User: How can a binder grip a surface where acidic side chains, which prefer water, sit right beside oily ones? That is the problem with this site on a CARD domain-containing protein from Oryzias. The binder is a nanobody.

Target: MSAKKALKKCLQSLSSDEFNAFISELLDREGEPRVYKNQVEGKGVIEVTNVMVNVFSERNVLSVAVEVLREANLGGFADQLAASAPVSAPVPAPVASGPAPSNPAPSPGGSLSAKEFVEKYKMELIKRLTDTDPLFDLLLHHKVLSGHSYSEFKALPTDRGRMSKLLMGPYLKSKATCEIFYNFLKEEQPFLIDELLEN

Starting nanobody: QLQLVESGGGLVQPGGSLRLSCEASGFTVRGSSVYWYRQAPGKQRELVAFIYRSGKKSYADSVKGRFTISRDNAKNTVYLQMNSLRPEDTAIYYCAKYAYGREGSKFYWGKGTPVTVSS

Folding the sequences together gives this model.
């Protein structure tokens, strides 16, 4: 089955809410090549499939789709789609596959990825982080921000405004950029991290 | 009260070396993150190097390979060893630290130590 047909079949199996979640994560994806909102806004499965194949190529589109599905918290669909591709990418930590058991264990010791942590707690992070100049200096240092973006953040008058723009914008959308941010928090705000993880 | 005091700055010729010291009081450098910044005349303050409380280190591209940050727990001091100095390294150098508590976090600065690199 071609990559285009496999992707189309996968997207056809999503509910409307799941499809919208997929589109949201597809648009939030950082880096090139990327899909823009006007290419997919109001479009159905067929059109989105065509856009993705055109943007990412037949060779790469399934890998991108698997990544986007996982970011949209649609791991079951991601696993199914990955099984139809010749990819031997590093296997993530063991995940229950197949029909999601009623179980779960919530692994209380299971680790959230840095990206999952940022998404889950972004509103609390916006509220609670203060004196944020060093964070933005560090994000520039690690090249998470361009010099232009850094200047725009530094022009905002409040920590809350800066954190809202950072966490609601496109700046922390990859595993690598989220890990930079999370490592800063782990090193400088360990009580905040502990408090959030307990609730 | 939390305090950071830089020393070791001065005048040096290009290609020379200096070791800056950041002596801490009111906290221990063991298990603390400490940051080195610099500010050249007419420019914004920039992050040059830091050492996380875990011991992980990072350097700006402009100083990588020439500068080394280190920690001496017995003297409660963080060092910035600056080798192969260039005129563009001329700046006031500051060490800085986050302190946090139940009421929030605050970034504390030293008073700075001037470094001049000129032929």
């Amino acid at each position: 089955m071609s990559a285009k047909k496999a992707l189309k079949k996968c997207l056809q199996s999503l509910s409307s809410d799941e499809f919208n979640a997929f589109i949201s994560e597809l648009l939030d994806r950082e880096g090139e090549p990327r899909v823009y909102k006007n290419q997919v806004e109001g479009k159905g499965v067929i059109e989105v499939t065509n856009v993705m194949v055109n943007v990412f190529s037949e060779r790469n589109v399934l890998s991108v789709a698997v990544e986007v599905l996982r970011e949209a918290n649609l791991g079951g669909f991601a696993d199914q789609l990955a099984a139809s591709a010749p990819v031997s990418a590093p296997v993530p930590a063991p995940v229950a596959s197949g029909p999601a058991p009623s179980n779960p264990a919530p692994s209380p010791g299971g680790s959230l990825s840095a990206k999952e942590f940022v998404e889950k707690y972004k509103m609390e992070l916006i509220k609670r982080l203060t004196d944020t100049d060093p964070l933005f200096d560090l994000l520039l240092h690690h090249k998470v921000l361009s010099g232009h973006s850094y200047s725009e953040f530094k022009a905002l008058p409040t920590d809350r405004g800066r954190m809202s723009k950072l966490l609601m914008g496109p700046y922390l959308k990859s595993k690598a950029t989220c890990e930079i941010f999370y490592n800063f928090l782990k090193e400088e705000q360990p009580f905040l991290i502990d408090e959030l993880l307990e609730n | 009260q939390l305090q950071l005091v830089e020393s070791g700055g001065g005048l040096v010729q290009p290609g020379g070396s200096l070791r800056l010291s950041c002596e801490a009081s009111g906290f221990t450098v063991r298990g603390s993150s400490v940051y080195w910044y610099r500010q050249a005349p007419g420019k914004q303050r920039e992050l040059v190097a830091f050492i996380y409380r875990s011991g992980k280190k990072s350097y700006a591209d402009s100083v990588k390979g020439r500068f080394t940050i280190s920690r001496d727990n017995a003297k409660n001091t963080v060092y910035l060893q600056m080798n192969s100095l260039r005129p563009e390294d001329t700046a006031i150098y500051y060490c800085a630290k986050y302190a946090y508590g139940r009421e929030g976090s605050k970034f504390y600065w030293g008073k700075g130590t001037p470094v001049t690199v000129s032929s």

Reply: It has to cover the oily groups while giving the acids hydrogen-bond partners. All structures and binding effects here come from computation, not measurement. Numbering is sequential along each chain rather than by antibody convention.

At the start, binder S33 and Y35 hydrogen-bond to target E188, binder R53 and S54 to target E187, and binder Y37 to target D137. Aromatic rings from CDR2 and CDR3 cover target P134, L138, F184 and F191.

User: Could Y52K, Y100W, K106H and F107H cost the binder some of its grip?

Reply: Yes, the predicted grip loosens sharply. Binder Y52 normally lies against target L138 and E187, Y100 against target P190 and F191, and F107 against target P134. The variant cannot be placed reliably, so its contacts are unknown. Disturbing these rings together may be too much.

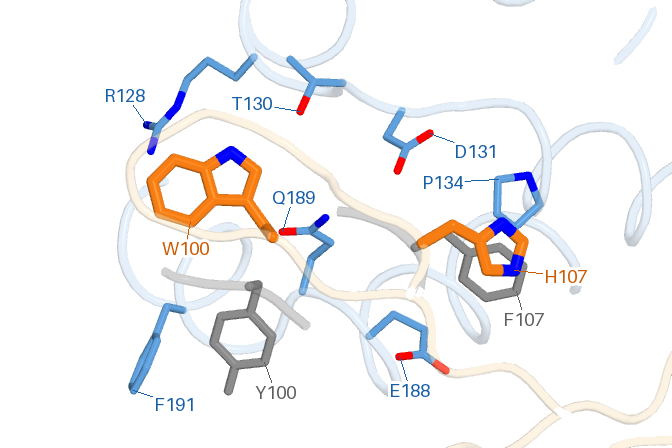
Y100W and F107H near target D131, P134 and F191, with old side chains gray, new ones orange and target residues blue. The close-ups each come from a single predicted structure, whose polar contacts are dashed; the text follows the consensus of the predictions, so the two can differ.

User: Does a variant with G31T, S33G, S54D and K57R gain or lose affinity?

Reply: It loses predicted affinity, and its position is uncertain. The swaps remove the serine hydroxyls that bond to target E188 and E187. Binder D54 might also repel target E187, though no swap is isolated.

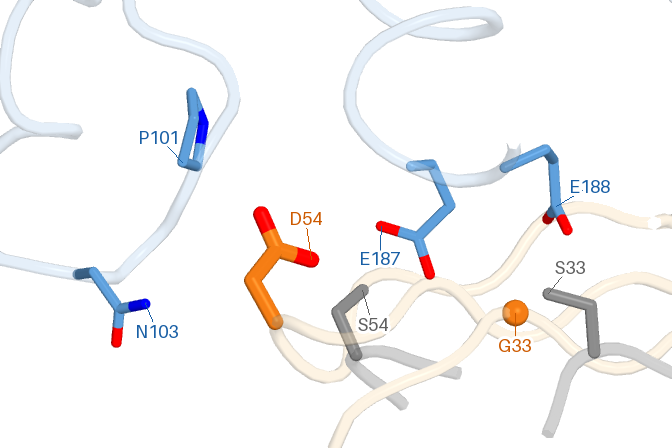
S54D and S33G beside target E187 and E188.

User: Do F50Y, Y52K, R53S and S54N push affinity up or down?

Reply: Far down, by prediction. These swaps rewrite the CDR2 stretch that covers target L138 and H141 and hydrogen-bonds to target E187. No dependable pose emerges, perhaps because packing and polar contacts are disrupted together.

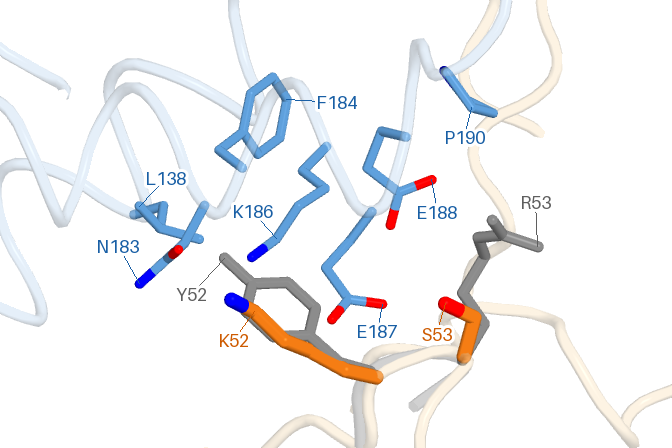
Y52K and R53S with target L138, K186 and E187.

User: Could S33A with Y100P weaken the hold?

Reply: Yes, the modelled hold is much weaker, with no clear placement. Alanine lacks the hydroxyl that binder S33 offers target E188. Proline replaces the ring lying on target P190 and F191 and may also distort CDR3. The starting nanobody remains the working design.

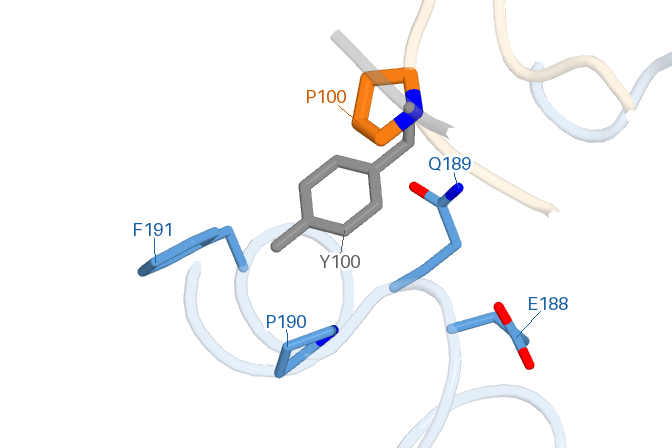
Y100P near target P190 and F191.

User: Explain whether S33G, Y52W, K56T and G101R together gain or lose affinity.

Reply: They gain predicted affinity, and all four enter the working design. The pose shifts: where binder Y52 met target L138 and E187, W52 rests on target N183, F184 and E187. Binder G33 trades serine's bond to target E188 for a backbone bond to E187. Binder S54 loses its bonds to target E187, and binder Y100 leaves target P190.

Binder positions 56 and 101 make no lasting contact before or after, so the broader ring and closer backbone are plausible causes, though their effects cannot be separated.

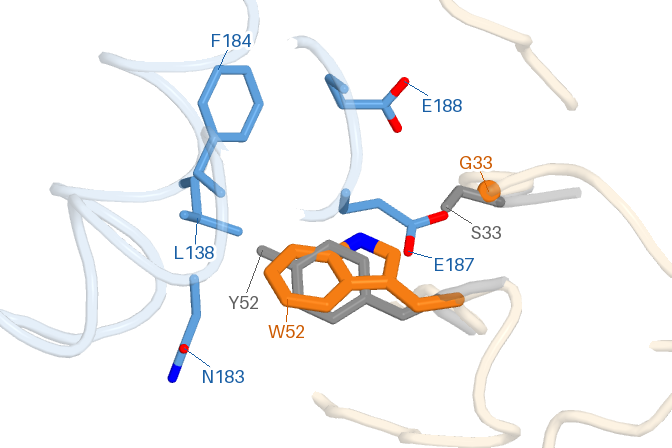
Y52W and S33G with target N183, F184, E187 and E188.

User: In your opinion, do S58H and Y98I move affinity up or down?

Reply: Steeply down in the prediction, without a trustworthy pose. In the working design, binder S58 bonds to target H141, while binder Y98 lies against target D131, P134 and E188 and bonds to Q189. Isoleucine has neither the flat ring nor the hydroxyl, and histidine may crowd the serine's space.

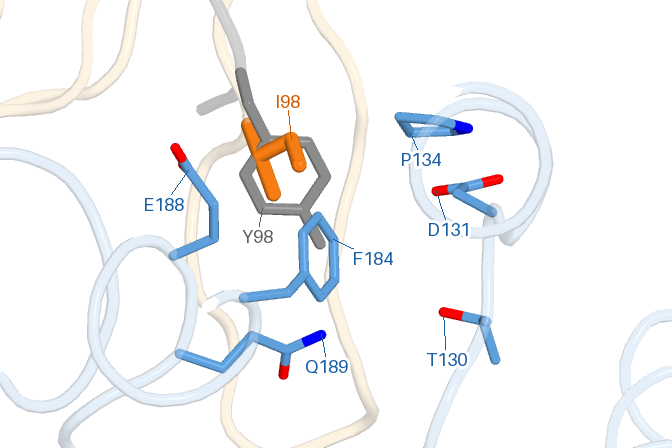
Y98I among target D131, P134, E188 and Q189.

User: Could G31R, Y35V, R53G and Y98N loosen the grip?

Reply: Yes, the expected grip is far looser. Binder Y35 bonds to target E188, R53 to the backbone of target K186 and E187, and Y98 covers target P134. Shorter replacements probably cannot reach these partners, although the new arrangement is unresolved.

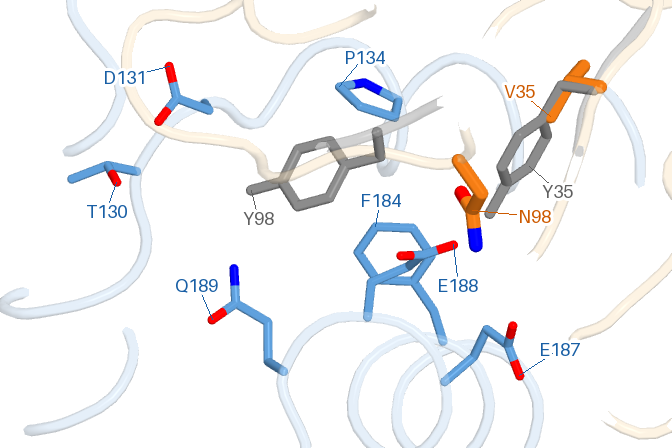
Y98N and Y35V near target P134, F184 and E188.

User: Does the G31Y and W52S variant gain or lose against the working design?

Reply: It loses a great deal of computed affinity and finds no convincing fit. Binder G31 only grazes target E71, whereas W52 spreads over target N183, F184 and E187. Losing that ring is the likelier cause, but the new tyrosine could contribute.

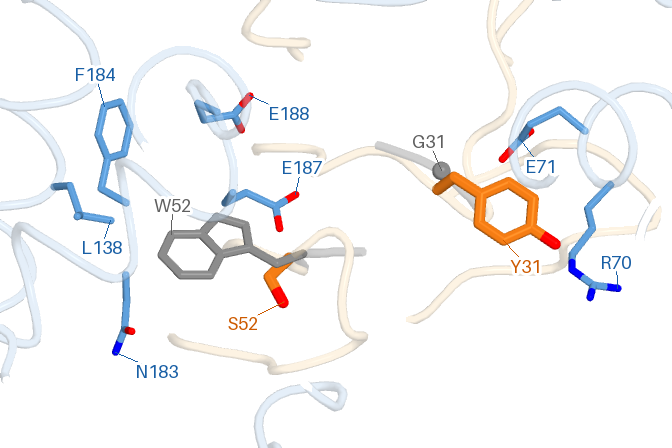
W52S and G31Y with target E71, N183, F184 and E187.

User: Which way does W52G alone push affinity?

Reply: Far down, as modelled, and the binder has no reliable position. Glycine leaves no side chain to cover target N183, F184 and E187. This swap isolates the tryptophan and suggests that its broad face anchors CDR2.

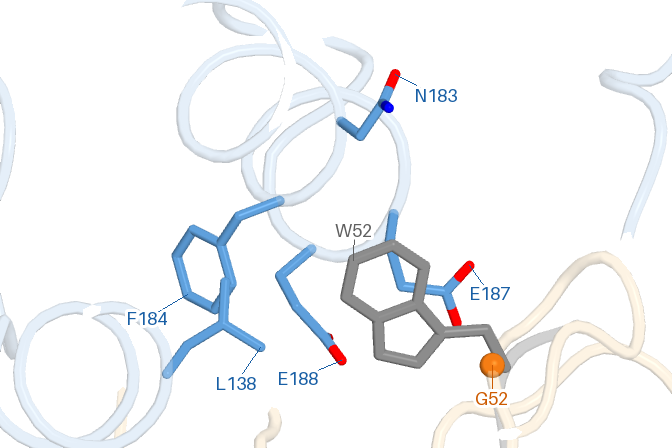
W52G facing target N183, F184 and E187.

User: Could R30G and G31D cost the binder some grip?

Reply: No, the predicted grip tightens, and both swaps join the working design. The pose shifts, but neither new residue steadily touches the target, and previously binder G31 merely brushed target E71. The contacts do not explain the gain.

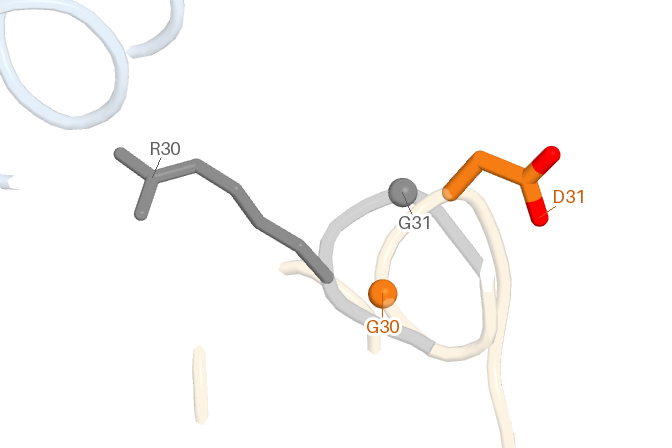
G31D and R30G, with no target residue close enough to be drawn.

User: Explain whether the S58Y variant gains or loses affinity.

Reply: It loses heavily in the prediction. Binder S58 hydrogen-bonds to target H141, whereas Y58 only leans on it. The pose moves, and a new backbone bond from binder S105 to target T130 does not compensate. Tyrosine has a hydroxyl too, but probably holds it too far out to replace serine's.

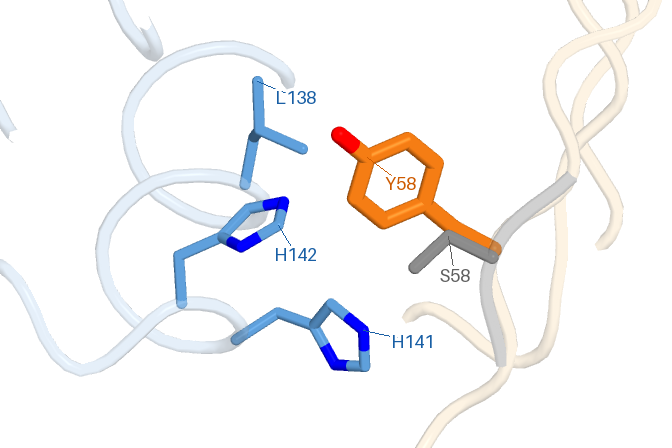
S58Y beside target L138, H141 and H142.

User: What is your view of W52Y with S54D: up or down?

Reply: Down, by computation. Binder W52 now touches target L138, N183, F184 and E187, and tyrosine keeps only E187. In the shifted pose, binder L47 picks up target L138, while position 54 has no stable contact as either residue. Reduced aromatic coverage seems the simplest explanation, though the added charge may matter.

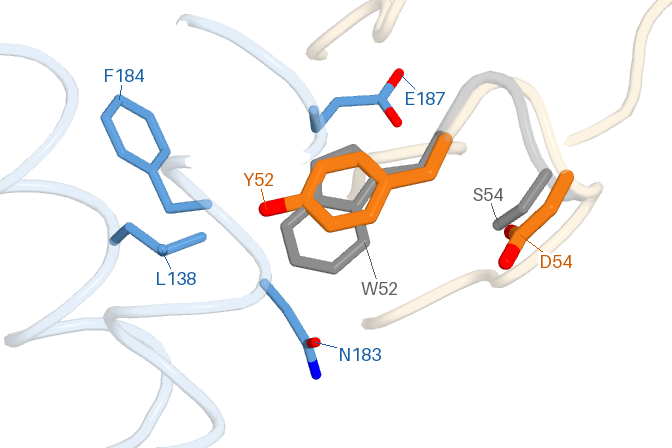
W52Y and S54D near target L138, N183, F184 and E187.

User: Could Y35M and Y59L weaken binding?

Reply: Yes, predicted binding is much weaker, and the pose is undetermined. Binder Y35 both presses against target E188 and hydrogen-bonds to it, while Y59 scarcely reaches target H141. Methionine cannot donate that bond, which makes Y35M the stronger suspect.

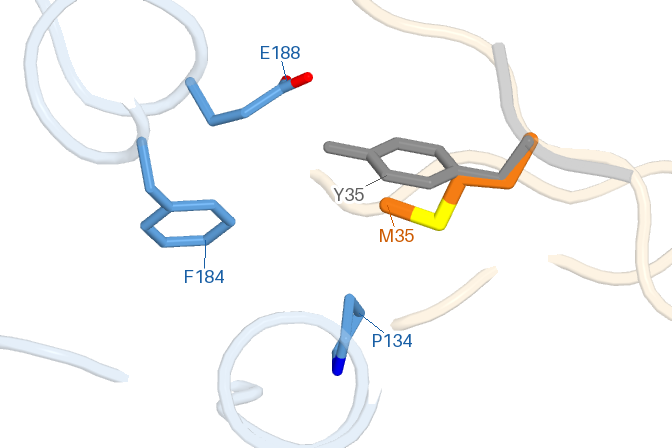
Y35M with target P134, F184 and E188.

User: Is affinity gained or lost with G30R, G33A, W52Y and S54D?

Reply: Lost, by a wide predicted margin. Binder G33 only skims target E188, whereas A33 touches target E187 and bonds to it through the backbone. However, binder Y52 again keeps only target E187, and the shifted pose costs binder Y98 and F107 their bonds to target D131. Binder positions 30 and 54 still have no steady partner. A local gain can apparently be outweighed by losses across the interface.

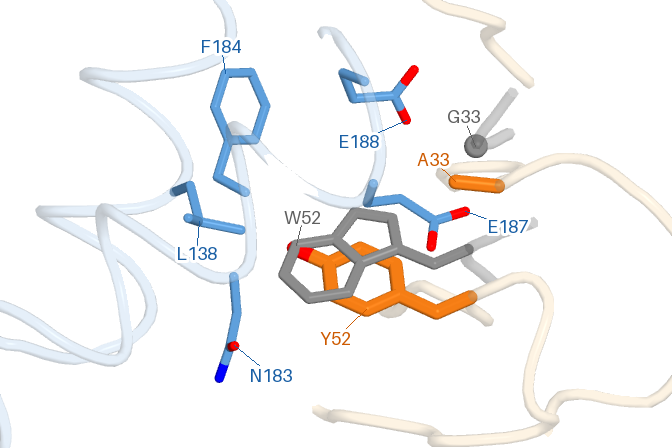
W52Y and G33A near target F184, E187 and E188.

User: Would S54Y and K106D send affinity up or down?

Reply: A long way down, the prediction says, with no credible placement. Binder S54 has no regular partner and K106 hardly touches target D131, so lost contacts explain little. Tyrosine might crowd the interface, or the new aspartate might repel target D131.

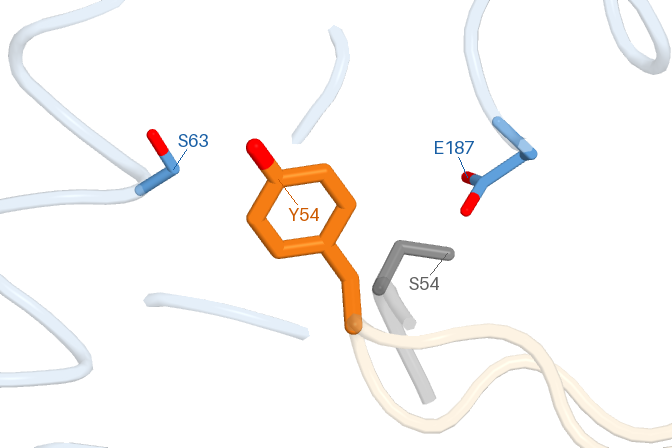
S54Y with target S63 and E187.

User: Could Y35I, S54G, S58N and Y100N cost some grip?

Reply: Yes, the computed grip slackens greatly. The swaps replace the binder side chains that bond to target E188 and H141, along with the ring on target F191. Several losses may add up, but the variant's pose is too uncertain to tell.

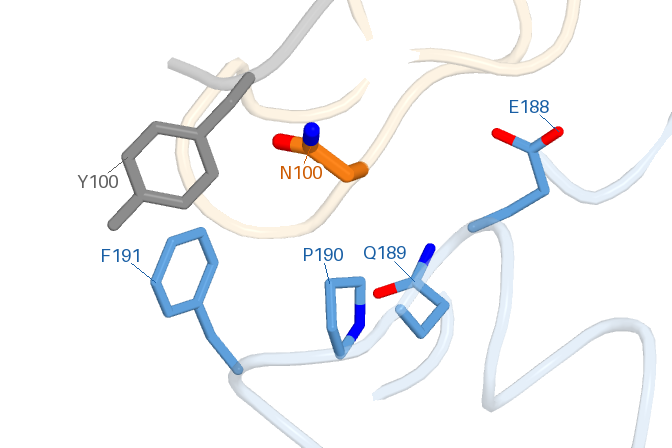
Y100N near target E188, P190 and F191.

User: Does the S32G variant gain or lose affinity?

Reply: It gains a great deal of predicted affinity and becomes the working design. Binder S32 has no persistent contact, and G32 only brushes target E187 and E188. The pose shifts, however, and binder R102 comes to rest on target F191. Glycine's small size and backbone freedom may let the whole nanobody seat better.

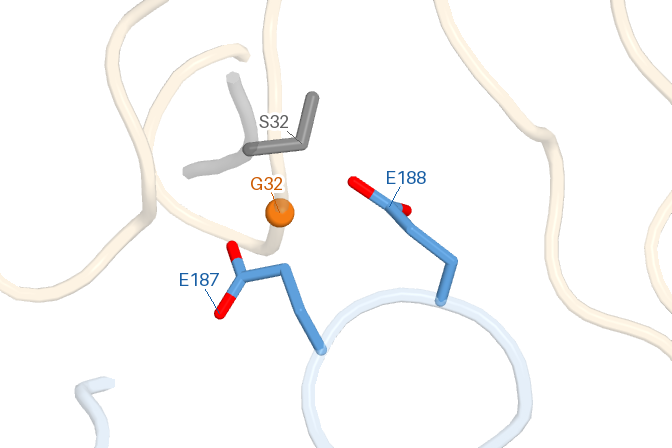
S32G beside target E187 and E188.

User: Which design is best overall, and what does this target want?

Reply: The best carries R30G, G31D, S32G, S33G, Y52W, K56T and G101R, and is predicted to bind far better than the start.

Its sequence: QLQLVESGGGLVQPGGSLRLSCEASGFTVGDGGVYWYRQAPGKQRELVAFIWRSGTKSYADSVKGRFTISRDNAKNTVYLQMNSLRPEDTAIYYCAKYAYRREGSKFYWGKGTPVTVSS

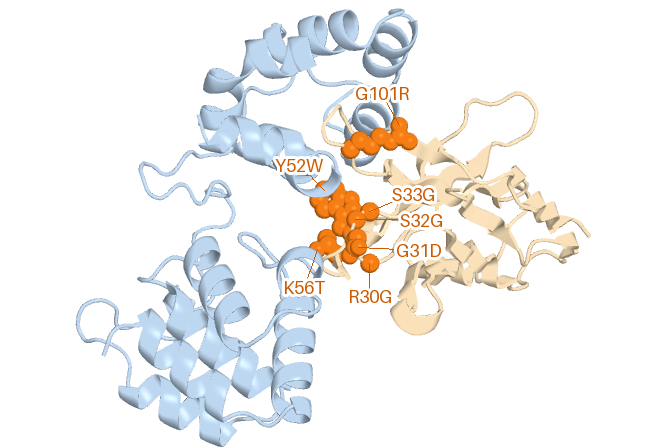
The whole final complex, with the target pale blue, the binder pale orange and side chains that differ from the start as orange spheres.

The predictions favor aromatic cover for the oily patches. Tryptophan at binder position 52 spans target N183, F184 and E187. Binder F50 covers target L138, Y98 and F107 cover target P134, and Y100 and R102 cover target F191.

They also favor hydrogen-bond donors at the acids. Binder Y35 and Y100 serve target E188, R53 forms a salt bridge with target E187, and the G33 backbone bonds to both. In the framework, binder Y37 bonds to target D137 and D61 pairs with target K143.

Small residues are favored at binder position 58, where serine bonds to target H141, and in CDR1, with glycine at 32 and perhaps 33. Single swaps support W52, S58 and G32, while the other preferences rest on contacts and grouped swaps. The predictions argue against shrinking W52, adding bulk at 58, or stripping the rings and hydroxyls from binder Y35, Y98 and Y100.